The target is a DUF1617 family protein from Carnobacterium maltaromaticum.

Target sequence: MKIYILNKDLGNCSNFLFDIKLKKEESRAKSKLMKLINRKHEEYVADIKALTKEYAELDEAGNPIPLNETMYKVTENMSIECQNEVNKLGKEVAIIEGGEYVNQFKTIKTVLENYDEEMEGFKAEAYDVLLDAFEEAKIK

Starting antibody Fv, with VH and VL each numbered sequentially: VH: QVQLVQSGPEVKKPGTSMKISCKASGFDLIDYNLQWVRQARGQRLEWIGWIDFISGSTNYAQKFQERVTITRDMSTSTAYMELSSLRSEDTAVYYCAAMYGILRSLDYWGQGTLVTVSS VL: DIQMTQSPSSLSASVGDRVTITCRASQSISAGLNWYQQKPGRAPKLLIYAANNLQSGVPSRFSGSGSGTDFTLTISSLQPEDFATYYCQQSYNLPYTFGQGTKLEIK

This is the structural model for those sequences.
């Protein structure tokens, strides 16, 4: 069983799940799903870093100059082109494979279907993304 | 979309410390560093420092290096800036801002926090 | 530190005027220059990034030019909402530094 989430939505979905207060089996199911989402988010972060390295300003020794832990300092004349590539990466789909965690995925789908707390802004957006992903996966 | 909401105004005595919070409401700040900038009345904007939200690594302007500490709490998407040994010339509006890393522009700004240092 | 010098420090203009504000860096910053608008009691707002790129949602009457040490912000036809203080900022090297500002007032 697989769910599909855009790279740019992974962090928001993980944060929404983190904020939900659950007990026992539901909390464990949440943690499994979050672990899988966070692994894909780490891959996305690493891919952004690799992209910015391709456009990086070089020091006097010819080494790429870091900006921070997740990016290199992109040269000014290439920054728009680099941003376009990062935007394309964010629109790519991450495949979240449940594997042996099918029951945990079904548990979280039910939690989302029954979630009745007031939502706005980024919480509402993350909720919609997650629910749509489970509905498209056609989980029994 | 990213929103930055800062803690409320403070009045402090010289020699004490202040600590301002900045909560981000757009959970994925991967493309952004959180920066701190201040503006005294009638003065230019002055960069204080930044924090890499993922690693927690910081960079401070030399002027503030001995007195500033910038931290973050990833679970609440909140950054903090603490300035110690306050003086009257530290009276200013303090802003947090998100710098878009690839373009290195300050795209989103908090509402500002007035800190007044007086005896 | 890279010093940023704006000219003029203040300017009076009428609605419909073409306005030019300049910014000079103490050393080359390539295209690493941003322009901000600030109204009283408000946080700055990004107008132009990387010297000449218009931020989304900013009116097309704003434009930026320059590279190296000399940069210009132009407002082609001044509107009532454009009366504010304008700052340049270099984002080329730490510490990032701002110009002293240009206050644009109604004539």
């Amino acid at each position: 069983m697989k769910i599909y989430i855009l790279n740019k939505d992974l962090g928001n979905c993980s944060n929404f799940l983190f904020d939900i207060k659950l007990k026992k089996e539901e909390s464990r199911a949440k943690s499994k799903l979050m672990k899988l989402i966070n692994r894909k988010h780490e891959e996305y972060v690493a891919d952004i870093k690799a992209l910015t390295k391709e456009y990086a300003e070089l020091d006097e020794a010819g080494n790429p100059i870091p900006l921070n832990e997740t990016m290199y300092k992109v040269t000014e004349n290439m920054s728009i082109e680099c941003q376009n590539e990062v935007n394309k990466l964010g629109k790519e789909v991450a495949i979240i494979e449940g594997g042996e965690y099918v029951n945990q995925f079904k548990t979280i789908k039910t939690v989302l279907e029954n979630y009745d707390e007031e939502m706005e802004g980024f919480k509402a957006e993350a909720y919609d993304v997650l629910l749509d992903a489970f509905e498209e996966a056609k989980i029994k | 979309q990213v929103q930055l909401v800062q803690s409320g105004p403070e009045v402090k005595k010289p020699g004490t410390s202040m600590k301002i919070s900045c909560k981000a409401s757009g959970f994925d700040l991967i493309d952004y560093n959180l920066q701190w900038v201040r503006q005294a009345r009638g003065q230019r904007l002055e960069w204080i420092g930044w924090i890499d939200f993922i690693s927690g690594s910081t960079n401070y302007a030399q002027k503030f290096q001995e007195r500033v500490t910038i931290t973050r709490d990833m679970s609440t998407s909140t950054a903090y800036m603490e300035l110690s040994s306050l003086r009257s010339e530290d009276t200013a509006v303090y802003y947090c801002a998100a710098m878009y890393g690839i373009l290195r522009s300050l795209d989103y700004w908090g509402q500002g926090t007035l800190v007044t240092v007086s005896s | 530190d890279i010093q940023m010098t704006q000219s003029p420090s203040s300017l009076s203009a009428s609605v419909g005027d073409r306005v030019t504000i300049t910014c000079r860096a103490s050393q080359s910053i390539s295209a690493g220059l941003n322009w901000y608008q600030q109204k009283p009691g408000r946080a700055p707002k990004l107008l132009i990034y990387a010297a000449n790129n218009l931020q989304s949602g900013v009116p097309s009457r704003f434009s930026g030019s320059g590279s190296g040490t000399d940069f210009t912000l132009t407002i082609s036809s001044l509107q009532p909402e454009d009366f504010a203080t304008y700052y340049c900022q270099q984002s080329y090297n730490l510490p990032y530094t701002f110009g002293q500002g240009t206050k644009l007032e109604i004539k």

Every structure and binding outcome described here is a computer prediction rather than a measurement.

## Variant 1

What does VH Tyr100→Asn + VL Ser30→Val do?

Result: Predicted affinity rises sharply, and this becomes the parent sequence. The starting antibody has no reliable placement on the target. Now VH Asn100 in CDR-H3 hydrogen-bonds to target Gln83, and VL Val30 grazes target Glu76. Neither swap can be credited separately.

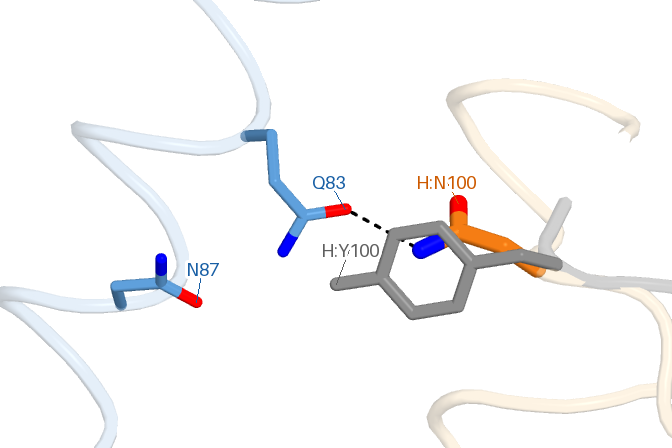
VH Tyr100→Asn near target Gln83 and Asn87, with the old side chain gray, the new one orange and target residues blue. Dashes in these pictures mark polar contacts in a single prediction; the text follows the consensus of the predictions, so the two can differ.

## Variant 2

How does VH Arg104→Asn + VL Tyr92→Phe compare?

Result: It ranks far worse and has no dependable pose. In the parent, VH Arg104 forms a salt bridge with target Glu76, hydrogen-bonds to the target's Val74 backbone and lies against its Lys73 despite their like charges. VL Tyr92 also contacts target Lys73 and Glu76. Shorter, neutral Asn cannot make the salt bridge, a plausible cause.

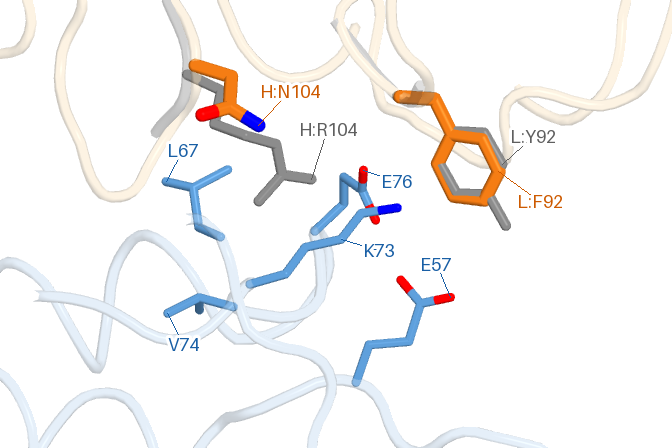
VH Arg104→Asn + VL Tyr92→Phe overlaid on the parent's pose, near target Lys73, Val74 and Glu76.

## Variant 3

What follows from VH Ile102→Trp?

Result: A large predicted loss, with no settled pose. VH Ile102 nestles among target Thr52, Met71, Val74, Ser79, Cys82, Gln83 and Val86. This largely nonpolar pocket probably fits Ile closely and cannot take an indole ring.

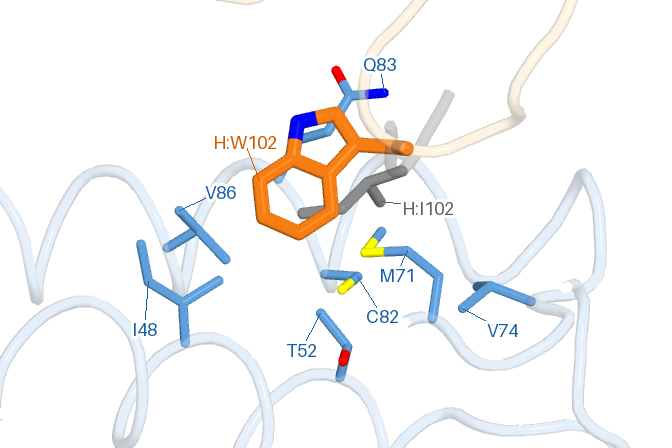
VH Ile102→Trp among target Met71, Val74, Cys82 and Val86.

## Variant 4

What about VH Ser57→Lys in CDR-H2?

Result: Predicted affinity holds about level, and the parent stays. Lys forms a salt bridge with target Glu69, which Ser only brushes. VH Asp52 gains a hydrogen bond to that glutamate's backbone but also approaches its negative charge, while VH Ile30 loses target Ile48. These changes may cancel out.

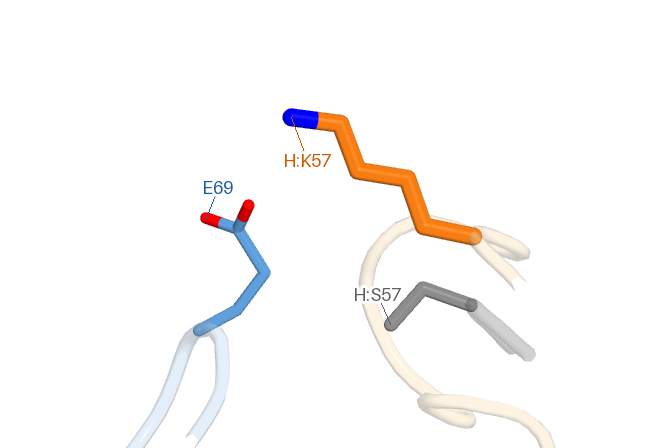
VH Ser57→Lys beside target Glu69.

## Variant 5

How does VH Phe27→Gln + Asp28→Tyr + Leu103→Trp fare?

Result: It is a much poorer predicted binder, with no reliable placement. In the parent, VH Phe27 lightly touches target Asn12, and VH Asp28 skims target Lys8, His41 and Tyr44. VH Leu103 rests on target Ser79, Ile80 and Gln83. The new rings may crowd the interface, but no swap is isolated.

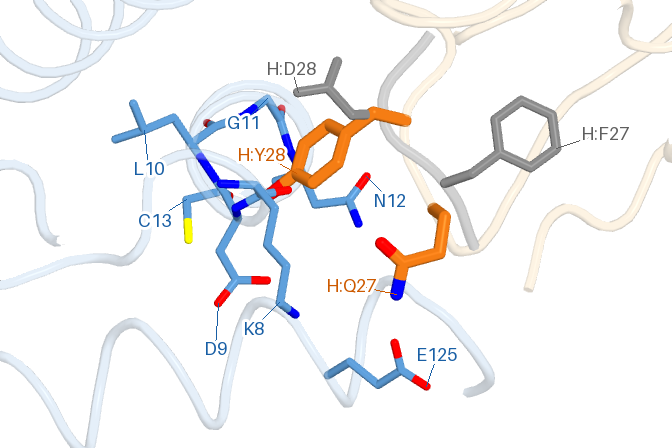
VH Phe27→Gln + Asp28→Tyr overlaid on the parent's pose, near target Lys8, Gly11 and Asn12.

## Variant 6

What does VH Arg104→Gly do alone?

Result: Predicted affinity falls steeply and the pose becomes uncertain. Gly has no side chain to pair with target Glu76 or lie along target Lys73. This single swap suggests that Arg anchors CDR-H3.

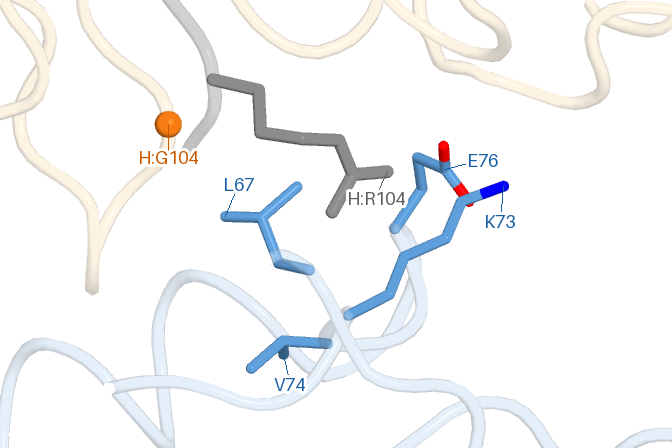
VH Arg104→Gly overlaid on the parent's pose, near target Lys73, Val74 and Glu76.

## Variant 7

And VL Gly32→Tyr in CDR-L1?

Result: The variant ranks worse. Where Gly grazes target Glu76, Tyr leans on it and hydrogen-bonds to the target's Glu57 and its Val74 and Glu76 backbone. However, VH Arg104 switches its salt bridge from target Glu76 to Glu57, and VL Asn53 loses target Ile80. The new contacts seem to displace more useful ones.

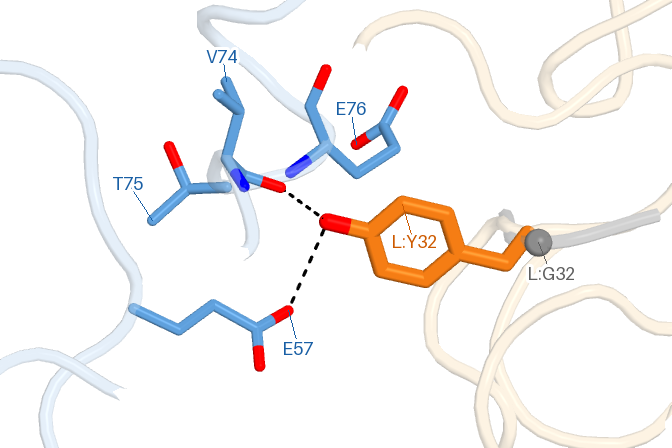
VL Gly32→Tyr near target Glu57, Val74 and Glu76.

## Variant 8

Where does VH Ile54→Leu + VL Tyr49→Ile + VL Tyr96→Asn land?

Result: It ranks about even with the parent, which is retained. VH position 54 loses target Thr70, VL position 49 loosens against target Ile80, and VL position 96 gives up a faint contact with target Leu67. These contacts appear to matter little.

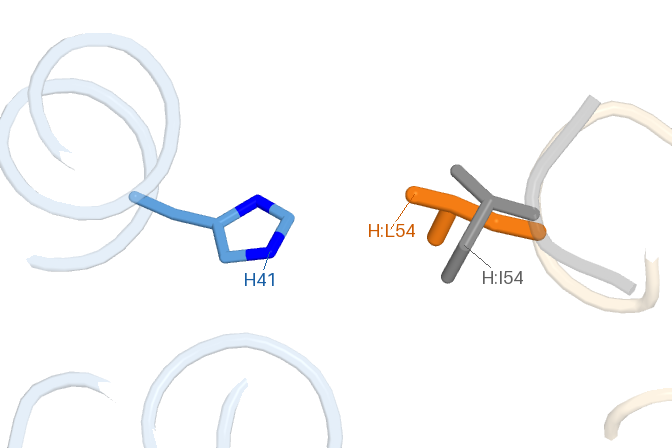
VH Ile54→Leu near target His41, with the parent overlaid on the variant's pose.

## Variant 9

What happens with VH Ile102→Leu?

Result: It is far inferior by the score, and no convincing pose remains. Leu matches Ile in size and hydrophobicity but branches one carbon farther out. The pocket around target Met71, Val74 and Val86 therefore seems to select for shape.

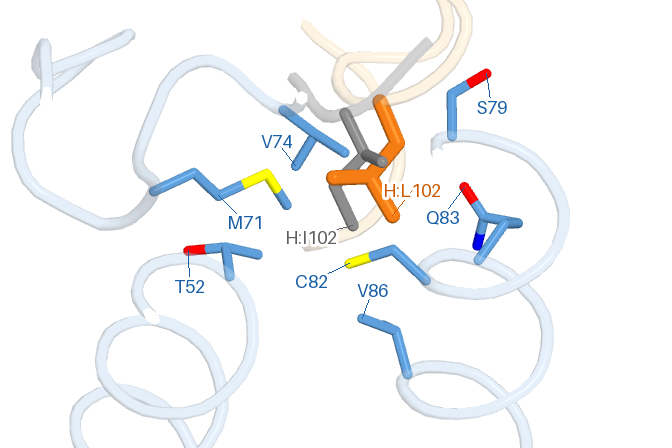
VH Ile102→Leu among target Met71, Val74, Cys82 and Val86.

## Variant 10

How does VH Ile30→Asn + Arg104→Phe perform?

Result: Another large predicted loss, without a trustworthy pose. Polar Asn replaces an Ile that sits on the target's nonpolar Tyr44, Val45 and Ile48. Phe offers bulk but no charge for target Glu76. Losing VH Arg104 could suffice, so the cost of Asn is unknown.

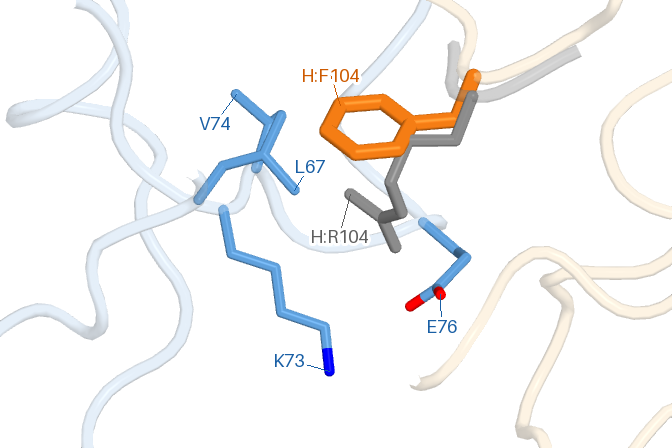
VH Arg104→Phe overlaid on the parent's pose, near target Lys73, Val74 and Glu76.

## Variant 11

What comes of VH Trp50→Val + VL Gly32→Asn + VL Tyr92→His?

Result: Predicted affinity falls. VH Val50 no longer reaches target Leu67, and VL Asn32, like Gly, just skims target Glu76. VL His92 keeps the backbone hydrogen bond to target Lys73 but stops resting on Glu76. VH Arg104 again loses its Glu76 salt bridge, a possible link between both replacements of VL Gly32.

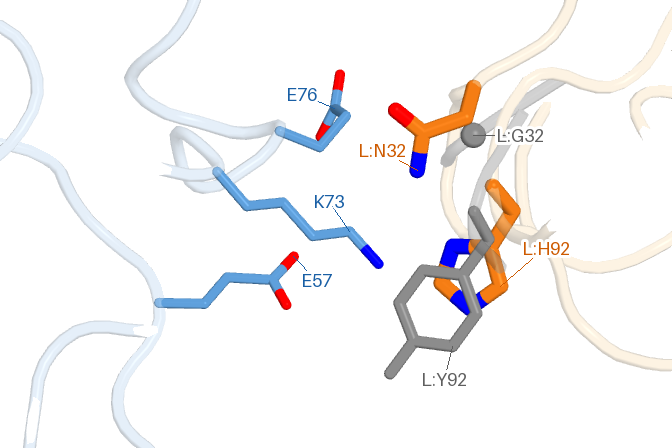
VL Tyr92→His + Gly32→Asn near target Glu57, Lys73 and Glu76.

## Variant 12

What does VH Gly26→Met do in CDR-H1?

Result: It is a better predicted binder and becomes the parent sequence. Gly scarcely reaches target Phe122, whereas Met lies against target Phe16, Phe122 and Lys123. VH Asp28 also settles onto target Gly11. A flexible, nonpolar side chain likely suits this aromatic patch.

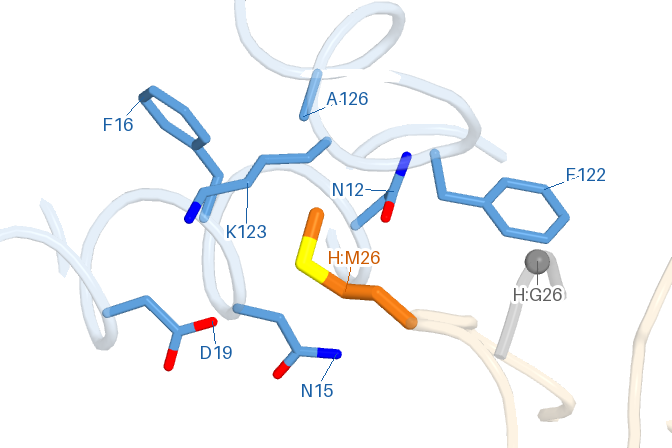
VH Gly26→Met near target Phe16, Phe122 and Lys123, with the previous parent overlaid on the variant's pose.

## Variant 13

How does VH Ser57→Tyr + VL Asn53→Lys compare?

Result: It ranks far worse, with no secure pose. In the parent, VH Ser57 sits against target Glu69 and VL Asn53 brushes target Ile80. A rigid ring or a charge beside Ile80 might be unwelcome, but these modest contacts do not explain the drop.

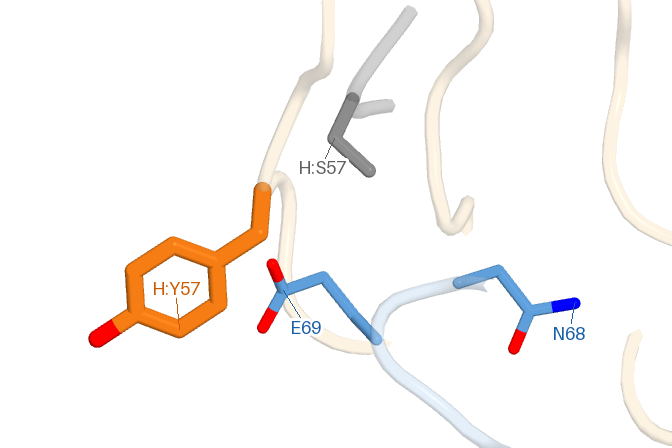
VH Ser57→Tyr near target Asn68 and Glu69.

## Variant 14

What about VH Gly101→Ala + VH Ile102→Thr + VL Ala50→Leu?

Result: Predicted affinity drops sharply, leaving the placement uncertain. Two swaps add bulk where the parent lightly meets the target: VH Gly101 at Leu67 and Met71, and VL Ala50 at Ser79. Thr branches like Ile but is smaller and polar, so it probably fits the pocket poorly, though any of the three could contribute.

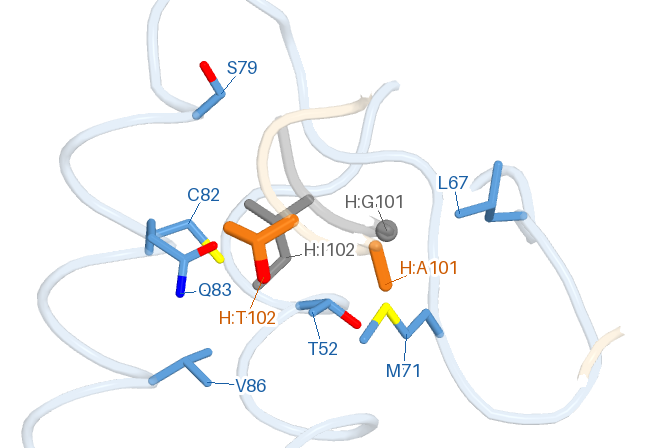
VH Ile102→Thr + Gly101→Ala overlaid on the parent's pose, near target Leu67, Met71 and Val86.

## Variant 15

Where does VH Asp31→Asn + VH Leu103→Thr + VL Val30→Ser land?

Result: A predicted gain, making this the parent sequence. VH Asn31 rests on target Ile48, which Asp only grazes, and shedding a charge there may help. VH Thr103 keeps just a light touch on target Ser79, and the restored VL Ser30 eases off target Glu76. VL Tyr92 gains a hydrogen bond to target Glu57, while VH Ile102 loses target Thr52. No swap earns sole credit.

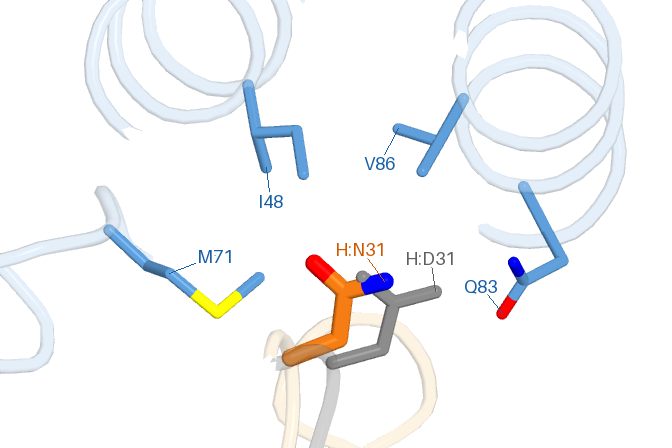
VH Asp31→Asn near target Ile48, Met71 and Val86.

## Variant 16

What follows from VH Asn31→Leu + Arg104→Asn?

Result: This is a much poorer predicted binder. VH position 31 trades target Ile48 for Val86, and VH Asn104 keeps none of Arg's contacts. VH Phe27 also loses target Asn12 and Asn15, and VH Asn33 its hydrogen bond to target Asn68. The missing Arg is the likelier cause.

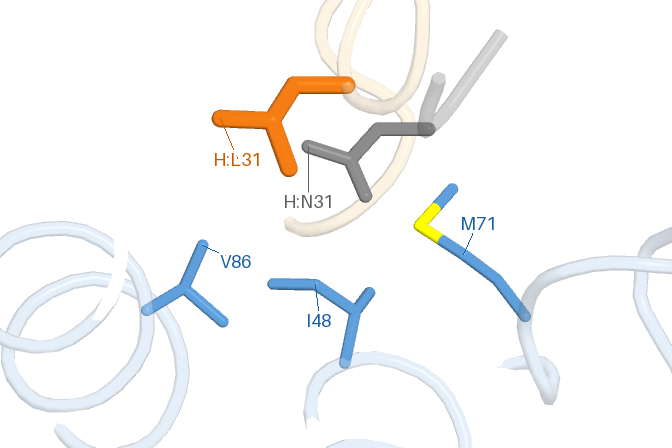
VH Asn31→Leu near target Ile48, Met71 and Val86.

## What the target wants

Variant 15 is the best overall, ranking far above the start with a moderately confident predicted interface. It carries VH Gly26→Met + Asp31→Asn + Tyr100→Asn + Leu103→Thr, with VL back to its original sequence.

Final sequence: VH: QVQLVQSGPEVKKPGTSMKISCKASMFDLINYNLQWVRQARGQRLEWIGWIDFISGSTNYAQKFQERVTITRDMSTSTAYMELSSLRSEDTAVYYCAAMNGITRSLDYWGQGTLVTVSS VL: DIQMTQSPSSLSASVGDRVTITCRASQSISAGLNWYQQKPGRAPKLLIYAANNLQSGVPSRFSGSGSGTDFTLTISSLQPEDFATYYCQQSYNLPYTFGQGTKLEIK

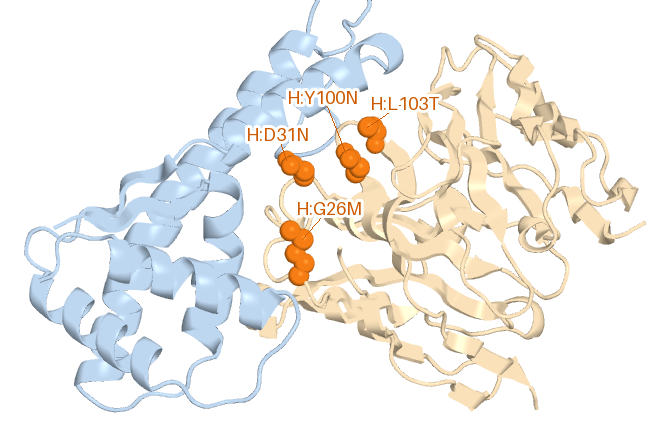
The final complex, with the target pale blue, the binder pale orange and side chains that differ from the start as orange spheres.

The predictions favor two CDR-H3 anchors: VH Ile102 in the pocket around target Met71, Val74, Cys82 and Val86, and the long, positive VH Arg104 paired with target Glu76. Every variant replacing either ranks far worse. They also favor nonpolar VH Met26 against target Phe122.

With less certain individual roles, the best design places neutral amides at VH 100 and 31, meeting target Gln83 and Ile48. Hydrophobic VH Ile30 and Trp50 cover target Val45 and Leu67, and VL Tyr92 hydrogen-bonds to target Glu57 and Lys73.

The models argue against even conservative swaps at VH 102, and against enlarging VL Gly32 or otherwise disturbing the Glu76 salt bridge. Extra contacts alone, including a salt bridge to target Glu69, do not ensure a predicted gain.